The target is a bacterial DUF438 domain-containing protein, and the chain used here may be a single domain of it.

Target sequence: MEALFLHIPIDITFVDKNDKVRFFSHSPNRVFERNRSVIGRDVRMCHPPGSVHIVEQILADFKSGKENKAVFWMSNFKGRFIYIEYSAVRGKKGEYLGVVEVTQDITQMRKLEGNQRLLSYSEK

The starting design is a 75-residue helical minibinder: SNLTPEERFRVGYDAWQEILRIVDEAAERGKITDAEATRVLELLNFLQRALEARGDKAGLRELARYRARLRRLAQ

The two are predicted to dock like this:
């Protein structure tokens, strides 16, 4: 399992229904660094002052059922285009189980043109 | 400052992560060094000034709550 996440170009974080961080992926070149002590921490503490109220709004909207997804992006973040998606995780009965955050560097994806349906290895 | 909004966010995020790292490591050892305490205060003051420059009242309240939390933990 650990090796799998080294080859997935997506930073994943899961926050449970009690707003505690329970998992984050250890992908190479993470956009936002994480350390092991974040596990069990309230997600509000993982965000700098000035961003917490946005997180609180997302949590409230997901818990109430008003929304199921929130999307953000930043151009030119250390020369990278960063895409962030929060999704409500719900069980079979629709009950709120938590939030999954996915963060991606989409810089190279934004440069893609046309179709690439045949094998072609990257040139450097 | 000449920072773009994205650069300003990154610098603030990095400062916050450094604060959390120092505090977490000190808690694990059961004590904080004078150098570590000074560095945390420098980073908190940096965040304070950035929030004041933006007029971010919500951010200032959030920072004040964290400072109070740190004072309780230091007791």
């Amino acid at each position: 399992m650990e090796a799998l996440f080294l080859h997935i170009p997506i930073d994943i974080t899961f926050v449970d229904k009690n707003d505690k961080v329970r998992f984050f992926s250890h992908s190479p070149n993470r956009v936002f660094e994480r350390n092991r002590s974040v596990i069990g921490r309230d997600v509000r503490m993982c965000h700098p002052p000035g961003s917490v109220h946005i997180v609180e709004q997302i949590l409230a909207d997901f818990k109430s059922g008003k929304e199921n997804k929130a999307v953000f992006w930043m151009s030119n973040f250390k020369g990278r285009f960063i895409y962030i998606e929060y999704s409500a995780v719900r069980g079979k009965k629709g009950e709120y189980l938590g939030v999954v955050e996915v963060t991606q560097d989409i810089t190279q994806m934004r440069k893609l043109e046309g179709n690439q349906r045949l094998l072609s290895y990257s040139e450097k | 400052s000449n920072l773009t909004p994205e650069e300003r966010f990154r610098v603030g995020y990095d400062a916050w992560q450094e604060i959390l790292r120092i505090v977490d490591e000190a808690a694990e050892r059961g004590k904080i060094t004078d150098a570590e305490a000074t560095r945390v205060l420098e980073l908190l003051n940096f965040l304070q000034r950035a929030l004041e420059a933006r007029g971010d009242k919500a951010g200032l309240r959030e920072l004040a709550r964290y400072r109070a939390r740190l004072r309780r933990l230091a007791q």

Much of the target site is made of loops. It includes a stretch from V31 to S37, the helical residues R44 to C46, a loop containing P48, P49 and G50, the following helix with V52, H53 and E56, and a patch formed by M74, F77 and K78. The starting binder meets the target mainly through helices 1 and 4. All structures and binding effects described here are predicted, and none is measured. Each round edits the best design so far, called the parent.

Q: Round 1 makes W16→L/Q17→R in binder helix 1. What happens?

A: Predicted affinity falls, and the starting design remains the parent. Binder W16 lies against target H47, P48 and P49 and hydrogen-bonds to the backbone of M45 and H47, while binder Q17 only grazes the target. Leucine lacks both the broad ring and its NH donor, a plausible cost. However, the variant cannot be placed reliably on the target, and the effects of the two edits cannot be separated.

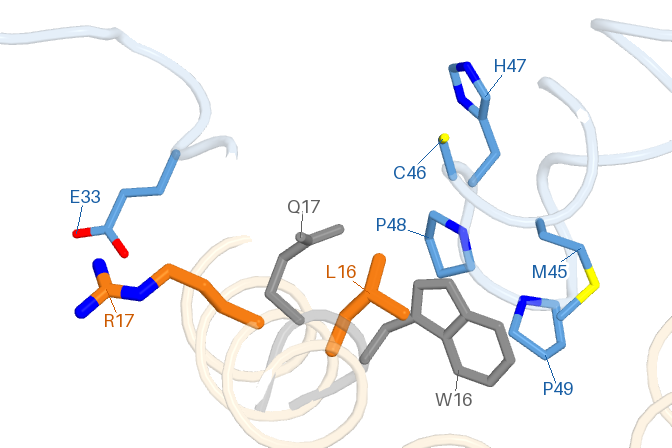
W16→L/Q17→R is overlaid on the parent's pose, with old side chains gray, new ones orange, and target E33 and M45 to P49 blue. Only one of the repeated predictions is pictured each time, with dashes for its possible hydrogen bonds; the text follows the consensus of the predictions, so the two can differ.

Q: How does R10→E/G12→I, also in helix 1, fare in round 2?

A: The pair is predicted to strengthen binding greatly, and both edits are carried forward. Binder R10 holds a positive charge close to target K78. Glutamate keeps the packing against target F77 and K78 and adds a hydrogen bond to the K78 backbone, while binder D14 gains a salt bridge to that lysine. Binder I12 only brushes target P48 and P49. Relief of charge repulsion is a likely contributor, though replacing glycine may also steady the helix.

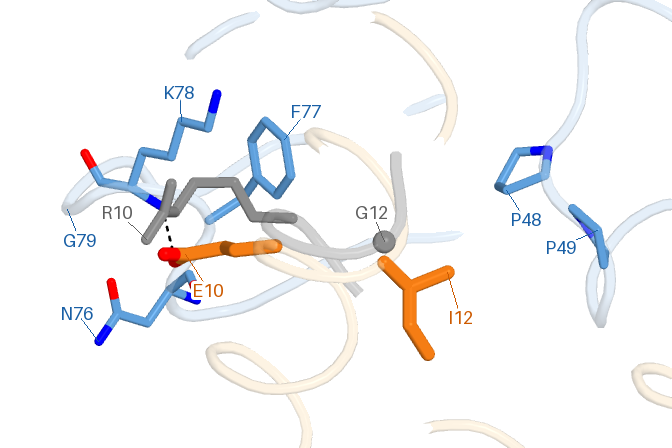
R10→E/G12→I is shown with target P48, P49, F77 and K78.

Q: Round 3 tries E10→D/L63→Q, in helices 1 and 4. What is the effect?

A: The variant is a far poorer predicted binder and is dropped. Aspartate keeps the contacts with target F77 and K78, and glutamine still rests on target P49, so the contacts explain little. Aspartate's low helix propensity could matter, as could placing a polar amide against a nonpolar proline ring.

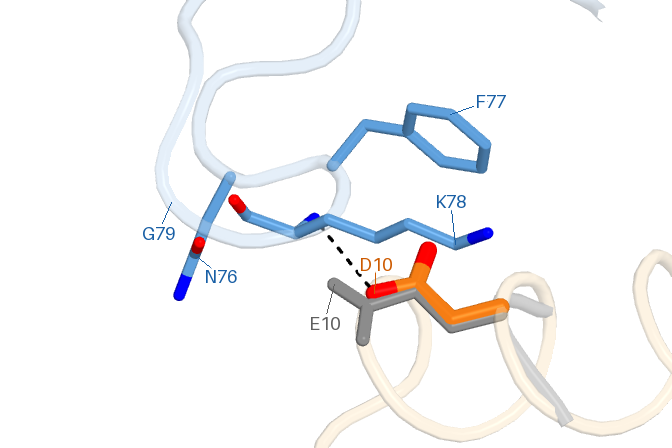
E10→D is shown beside target N76, F77, K78 and G79.

Q: What does E62→V in helix 4 do in round 4?

A: Predicted affinity rises, making this the new parent. The glutamate touches target P49 and V52 and hydrogen-bonds to G50, V52 and H53. Valine gives up those bonds and packs against target R44 and V52. Nearby, binder A58 gains contact with target V52, and binder R61 forms a salt bridge with target E56. A compact nonpolar side chain may let helix 4 sit better, without the cost of stripping water from a carboxylate.

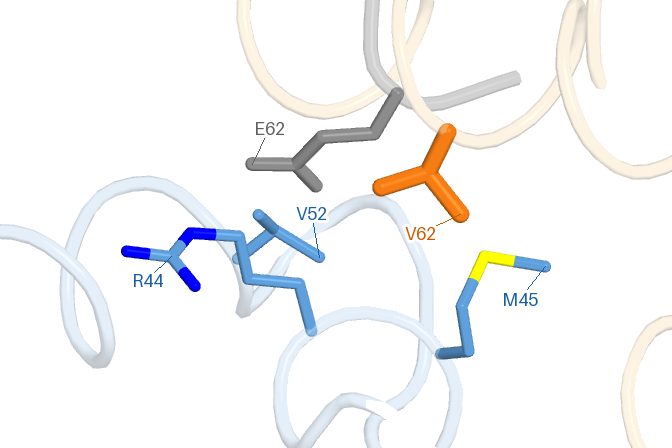
E62→V is shown with target R44, M45 and V52, the old binder overlaid on the new pose.

Q: Round 5 edits helices 1 and 4 with D14→E/V62→A. How does it compare with the parent?

A: It is predicted to destabilize the complex severely, so the parent stays. Binder position 14 keeps its salt bridge to target K78. Alanine at 62 touches target P49 and V52 but loses R44, and binder A58 also comes away from target V52. The contacts suggest that alanine is too small for the space valine fills, although this round alone cannot assign the loss to either edit.

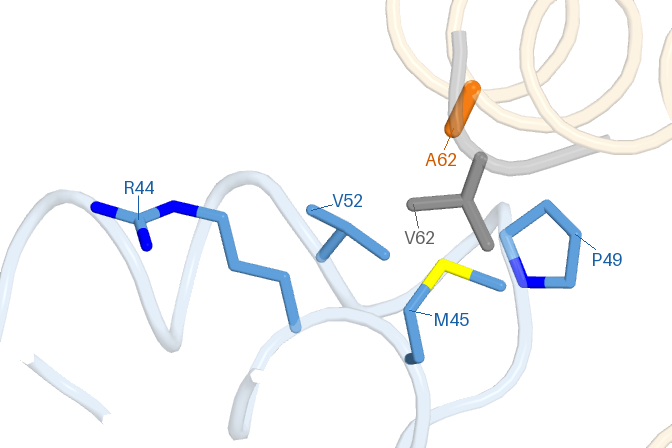
V62→A is shown among target R44, M45, P49 and V52.

Q: In round 6, helix 1 receives Y13→R. What follows?

A: Predicted affinity falls steeply, and the edit is discarded. Binder Y13 packs against target F32 and F77 and hydrogen-bonds to the backbone of E33. The arginine variant has no dependable modelled placement, so its contacts are unknown. A flexible, charged side chain is presumably a poor substitute for a ring between two phenylalanines, especially with target K78 nearby.

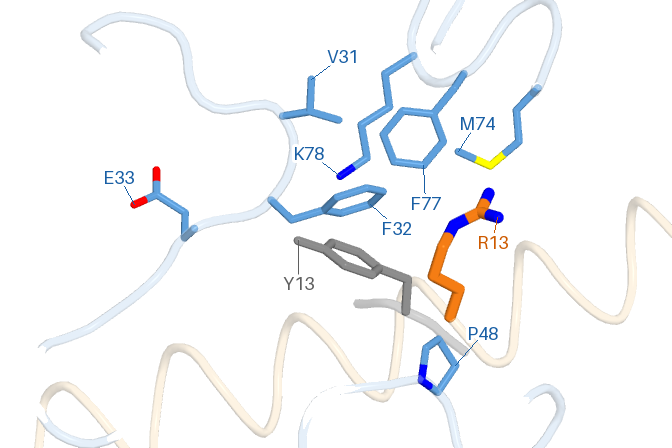
Y13→R is shown with target residues including F32, E33, F77 and K78.

Q: What comes of Y66→M in helix 4 in round 7?

A: The edit is predicted to be beneficial and joins the parent. Tyrosine lies against target M45 and hydrogen-bonds to its backbone, whereas methionine keeps only the packing. Elsewhere, binder Y13 reaches target P48, and binder W16 shifts its packing from target C46 and H47 to M45 while bonding to the H47 backbone. The slimmer, more flexible side chain may give its neighbours room to settle.

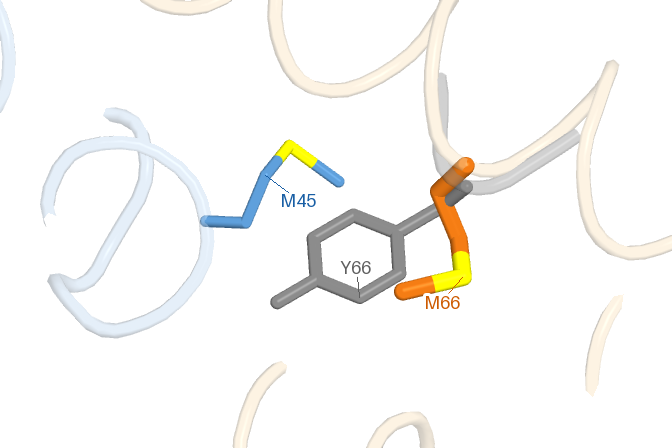
Y66→M is shown next to target M45.

Q: Round 8 puts G59→V into helix 4. What is the result?

A: It is predicted to weaken binding sharply, and glycine stays. Binder G59 scarcely meets target P49, while valine presses on both P49 and V52, and binder A58 loses contact with target H53. The helix probably passes too close to the target here for a branched side chain, so the added contact may amount to crowding.

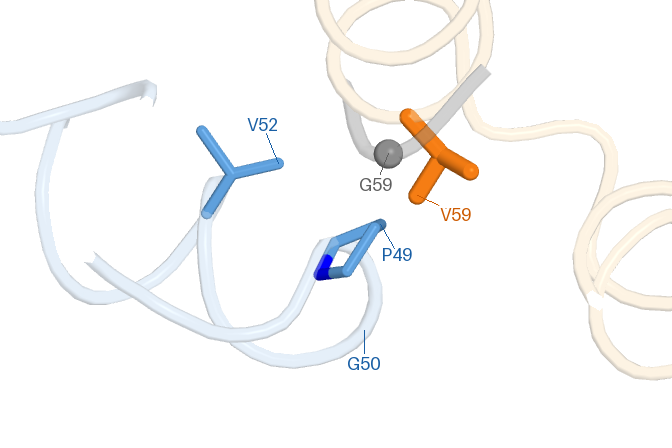
G59→V is shown with target P49, G50 and V52.

Q: How does the design respond to R61→A, in helix 4, in round 9?

A: Predicted affinity is essentially unchanged, and the parent keeps R61. The salt bridge to target E56 disappears, and alanine makes no lasting contact in its place. The ion pair apparently adds little, perhaps because water solvates the separate charges about as well.

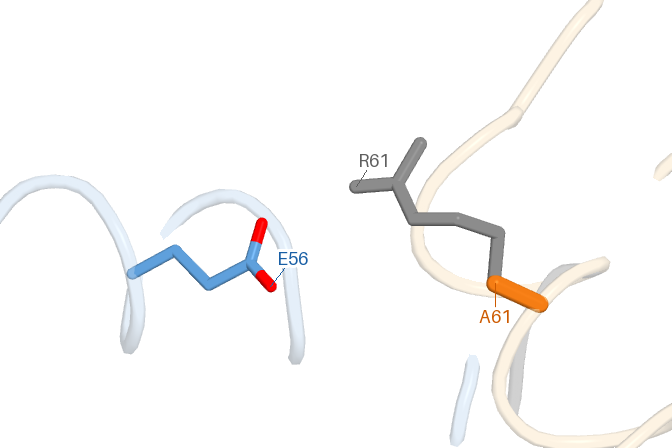
R61→A is shown opposite target E56.

Q: Round 10 makes E10→Q in helix 1. What does that do?

A: The edit is predicted to be neutral, so E10 stays. Glutamine has the same reach as glutamate and preserves both the packing on target F77 and K78 and the bond to the K78 backbone. A negative charge therefore seems unnecessary here, and any benefit from this position in round 2 more likely comes from removing arginine and making that bond.

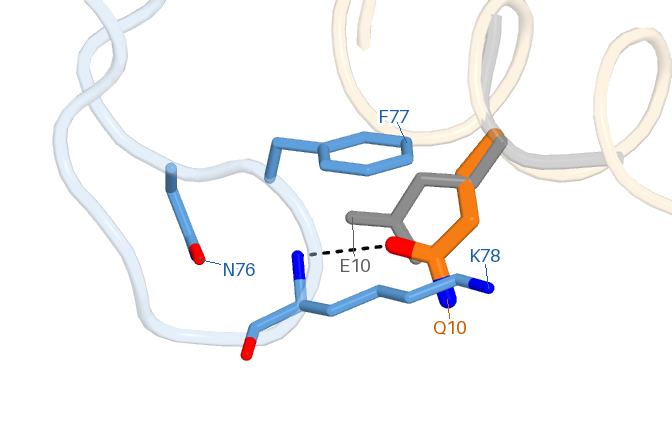
E10→Q is shown with target N76, F77 and K78.

Q: What about Y13→F/D24→Y, both in helix 1, in round 11?

A: This is a much poorer predicted binder, and neither edit is kept. Phenylalanine still packs against target F32, P48 and F77, but without the hydroxyl it loses the bond to the E33 backbone. Binder D24 has a hydrogen bond to target S37 and a salt bridge to R41, which tyrosine exchanges for packing on S37 and V38. Both edits remove polar interactions, and either or both could be responsible.

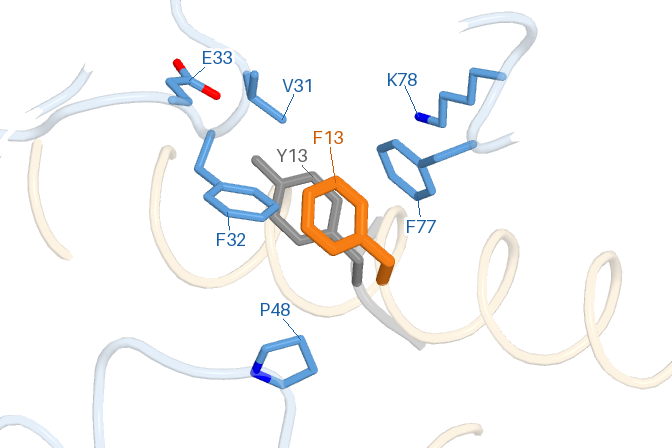
Y13→F is shown with target residues including F32, E33, P48 and F77.

Q: Round 12 makes D56→S in the binder loop before helix 4. How does it fare?

A: It is predicted to weaken binding, and the parent stands. Aspartate lightly touches target P49, G50 and H53, and serine skims just P49 and G50. Such faint contacts do not explain the result well. One possibility is that a negative charge is favorable near the start of the target helix carrying V52 and H53.

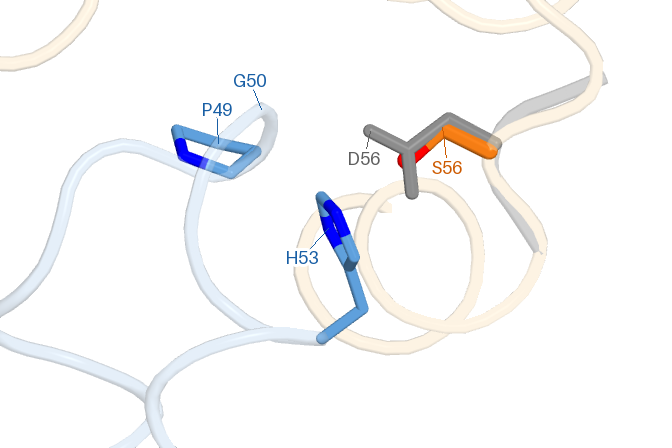
D56→S is shown near target P49, G50 and H53.

Q: What is the outcome of F9→W, in helix 1, in round 13?

A: The edit is predicted to be deleterious and is left behind. Both rings contact target F32, P48, M74 and F77, and tryptophan even adds a hydrogen bond to target S51. The loss is not evident from these contacts, though the larger ring may fit this hydrophobic patch less comfortably.

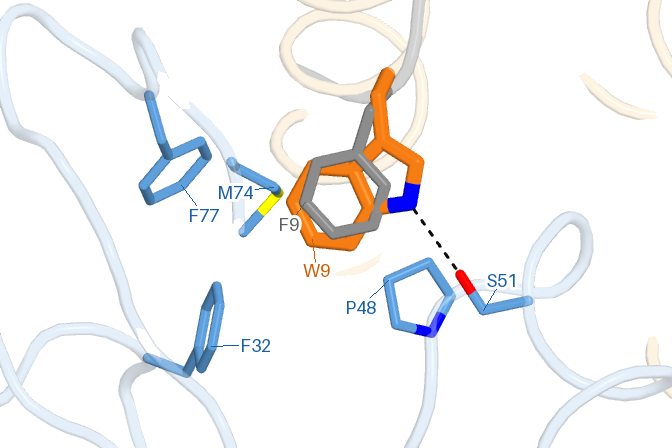
F9→W is shown among target F32, P48, S51, M74 and F77.

Q: Round 14 tries D14→E in helix 1 on its own. What happens?

A: Predicted binding stays about level, and D14 is retained. Either acid forms the salt bridge with target K78, whose flexibility may accommodate the difference in length. This points to V62→A as the main cause of the loss in round 5, although the parent has since gained M66.

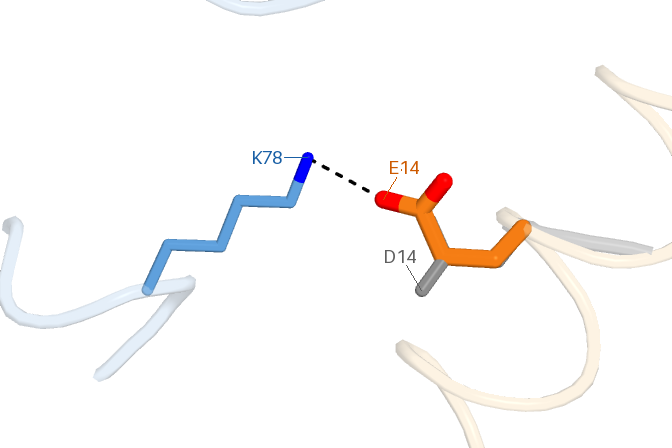
D14→E is shown beside target K78.

Q: How does V62→Y in helix 4 turn out in round 15?

A: Predicted affinity falls a long way, so valine stays. In this parent, binder V62 nestles against target M45, P49 and V52. Tyrosine keeps M45 and V52 and hydrogen-bonds to target R44, but binder positions 62 and 63 both lose target P49, and binder R65 loses a salt bridge to target D42. The bulky ring may displace helix 4. Among glutamate, alanine, tyrosine and valine, the medium-sized nonpolar option appears to fit best.

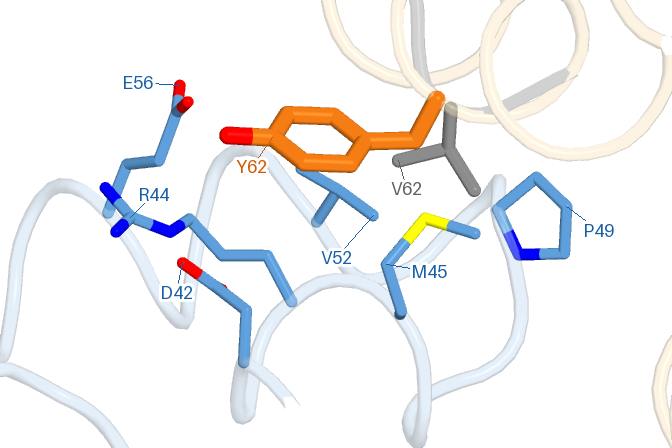
V62→Y is shown with target D42, R44, M45, P49, V52 and E56.

Q: Round 16 introduces L51→P in binder helix 3. What is its effect?

A: It is predicted to stabilize the complex and is carried forward. Leucine rests on target P49, whereas proline has no persistent target contact. Binder L47 now meets P49 instead, binder D56 gains a hydrogen bond to the target G50 backbone, and binder W16 gains one to the target M45 backbone. The benefit seems indirect: proline may reshape the end of helix 3 and bring the following loop against the target.

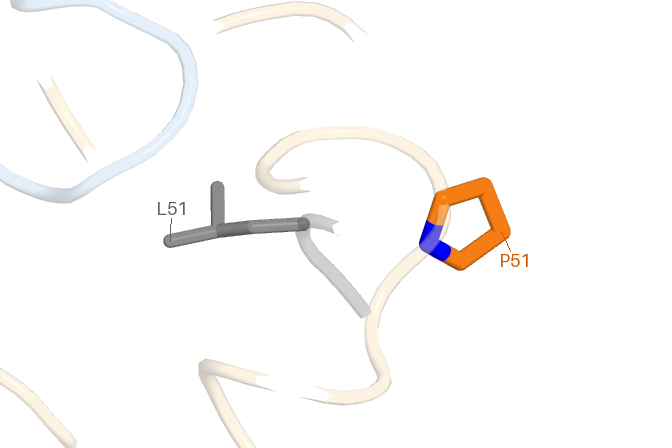
L51→P is shown with the old binder overlaid on the new pose and no target residue near enough to draw.

Q: What does D56→K in that binder loop do in round 17?

A: It is predicted to be strongly deleterious, and the parent is kept. Binder D56 now hydrogen-bonds to the backbone of target G50, S51, V52 and H53, and to the H53 side chain. Lysine retains only a bond to G50 and packing on H53. Aspartate probably caps the start of the target helix by accepting bonds from exposed backbone NH groups, which a lysine side chain cannot do. Serine's poorer showing also fits a preference for the carboxylate.

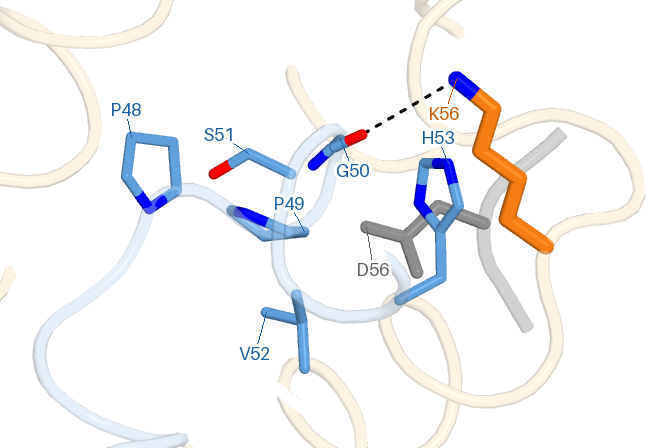
D56→K is shown along target P48 to H53.

The best design overall comes from round 16 and carries R10→E/G12→I/L51→P/E62→V/Y66→M. It is a far better predicted binder than the start, and its interface is modelled with confidence.

Final sequence: SNLTPEERFEVIYDAWQEILRIVDEAAERGKITDAEATRVLELLNFLQRAPEARGDKAGLRVLARMRARLRRLAQ

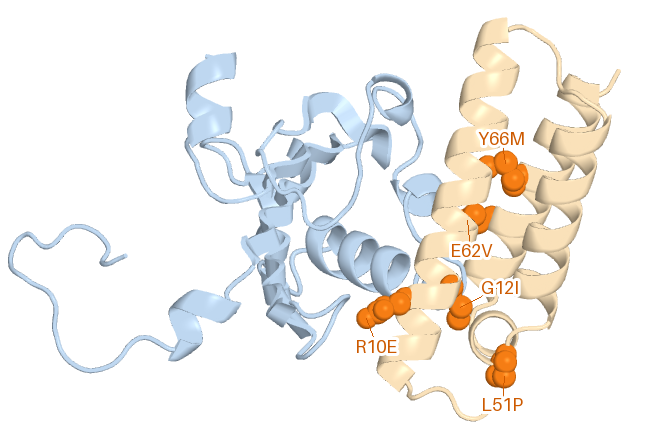
The whole final complex is shown with the target pale blue, the binder pale orange and the side chains that differ from the start as orange spheres.

Against this target, the predictions favor an aromatic face on binder helix 1: phenylalanine at 9 against target P48, M74 and F77, tyrosine at 13 against target F32 and F77 with a bond to the E33 backbone, and tryptophan at 16 along target H47 to P49. Near target K78, they favor glutamate or glutamine at binder position 10 and accept either acid at 14. Binder D24 pairs with target R41, though its value, like that of binder I12, W16 and L63, is suggested only by paired edits.

Around target M45 and the P49 to H53 stretch, the predictions favor a binder with aspartate at 56 to engage the backbone, glycine at 59 to leave room, valine at 62 and methionine at 66, supported indirectly by proline at 51. The salt bridge from binder R61 appears dispensable. They disfavor positive charge at binder positions 13 and 56, and probably 10, along with serine at 56, extra bulk at 9, 59 or 62, and probably alanine at 62. An added contact is no guarantee of higher predicted affinity when the side chain that makes it is too large for its place.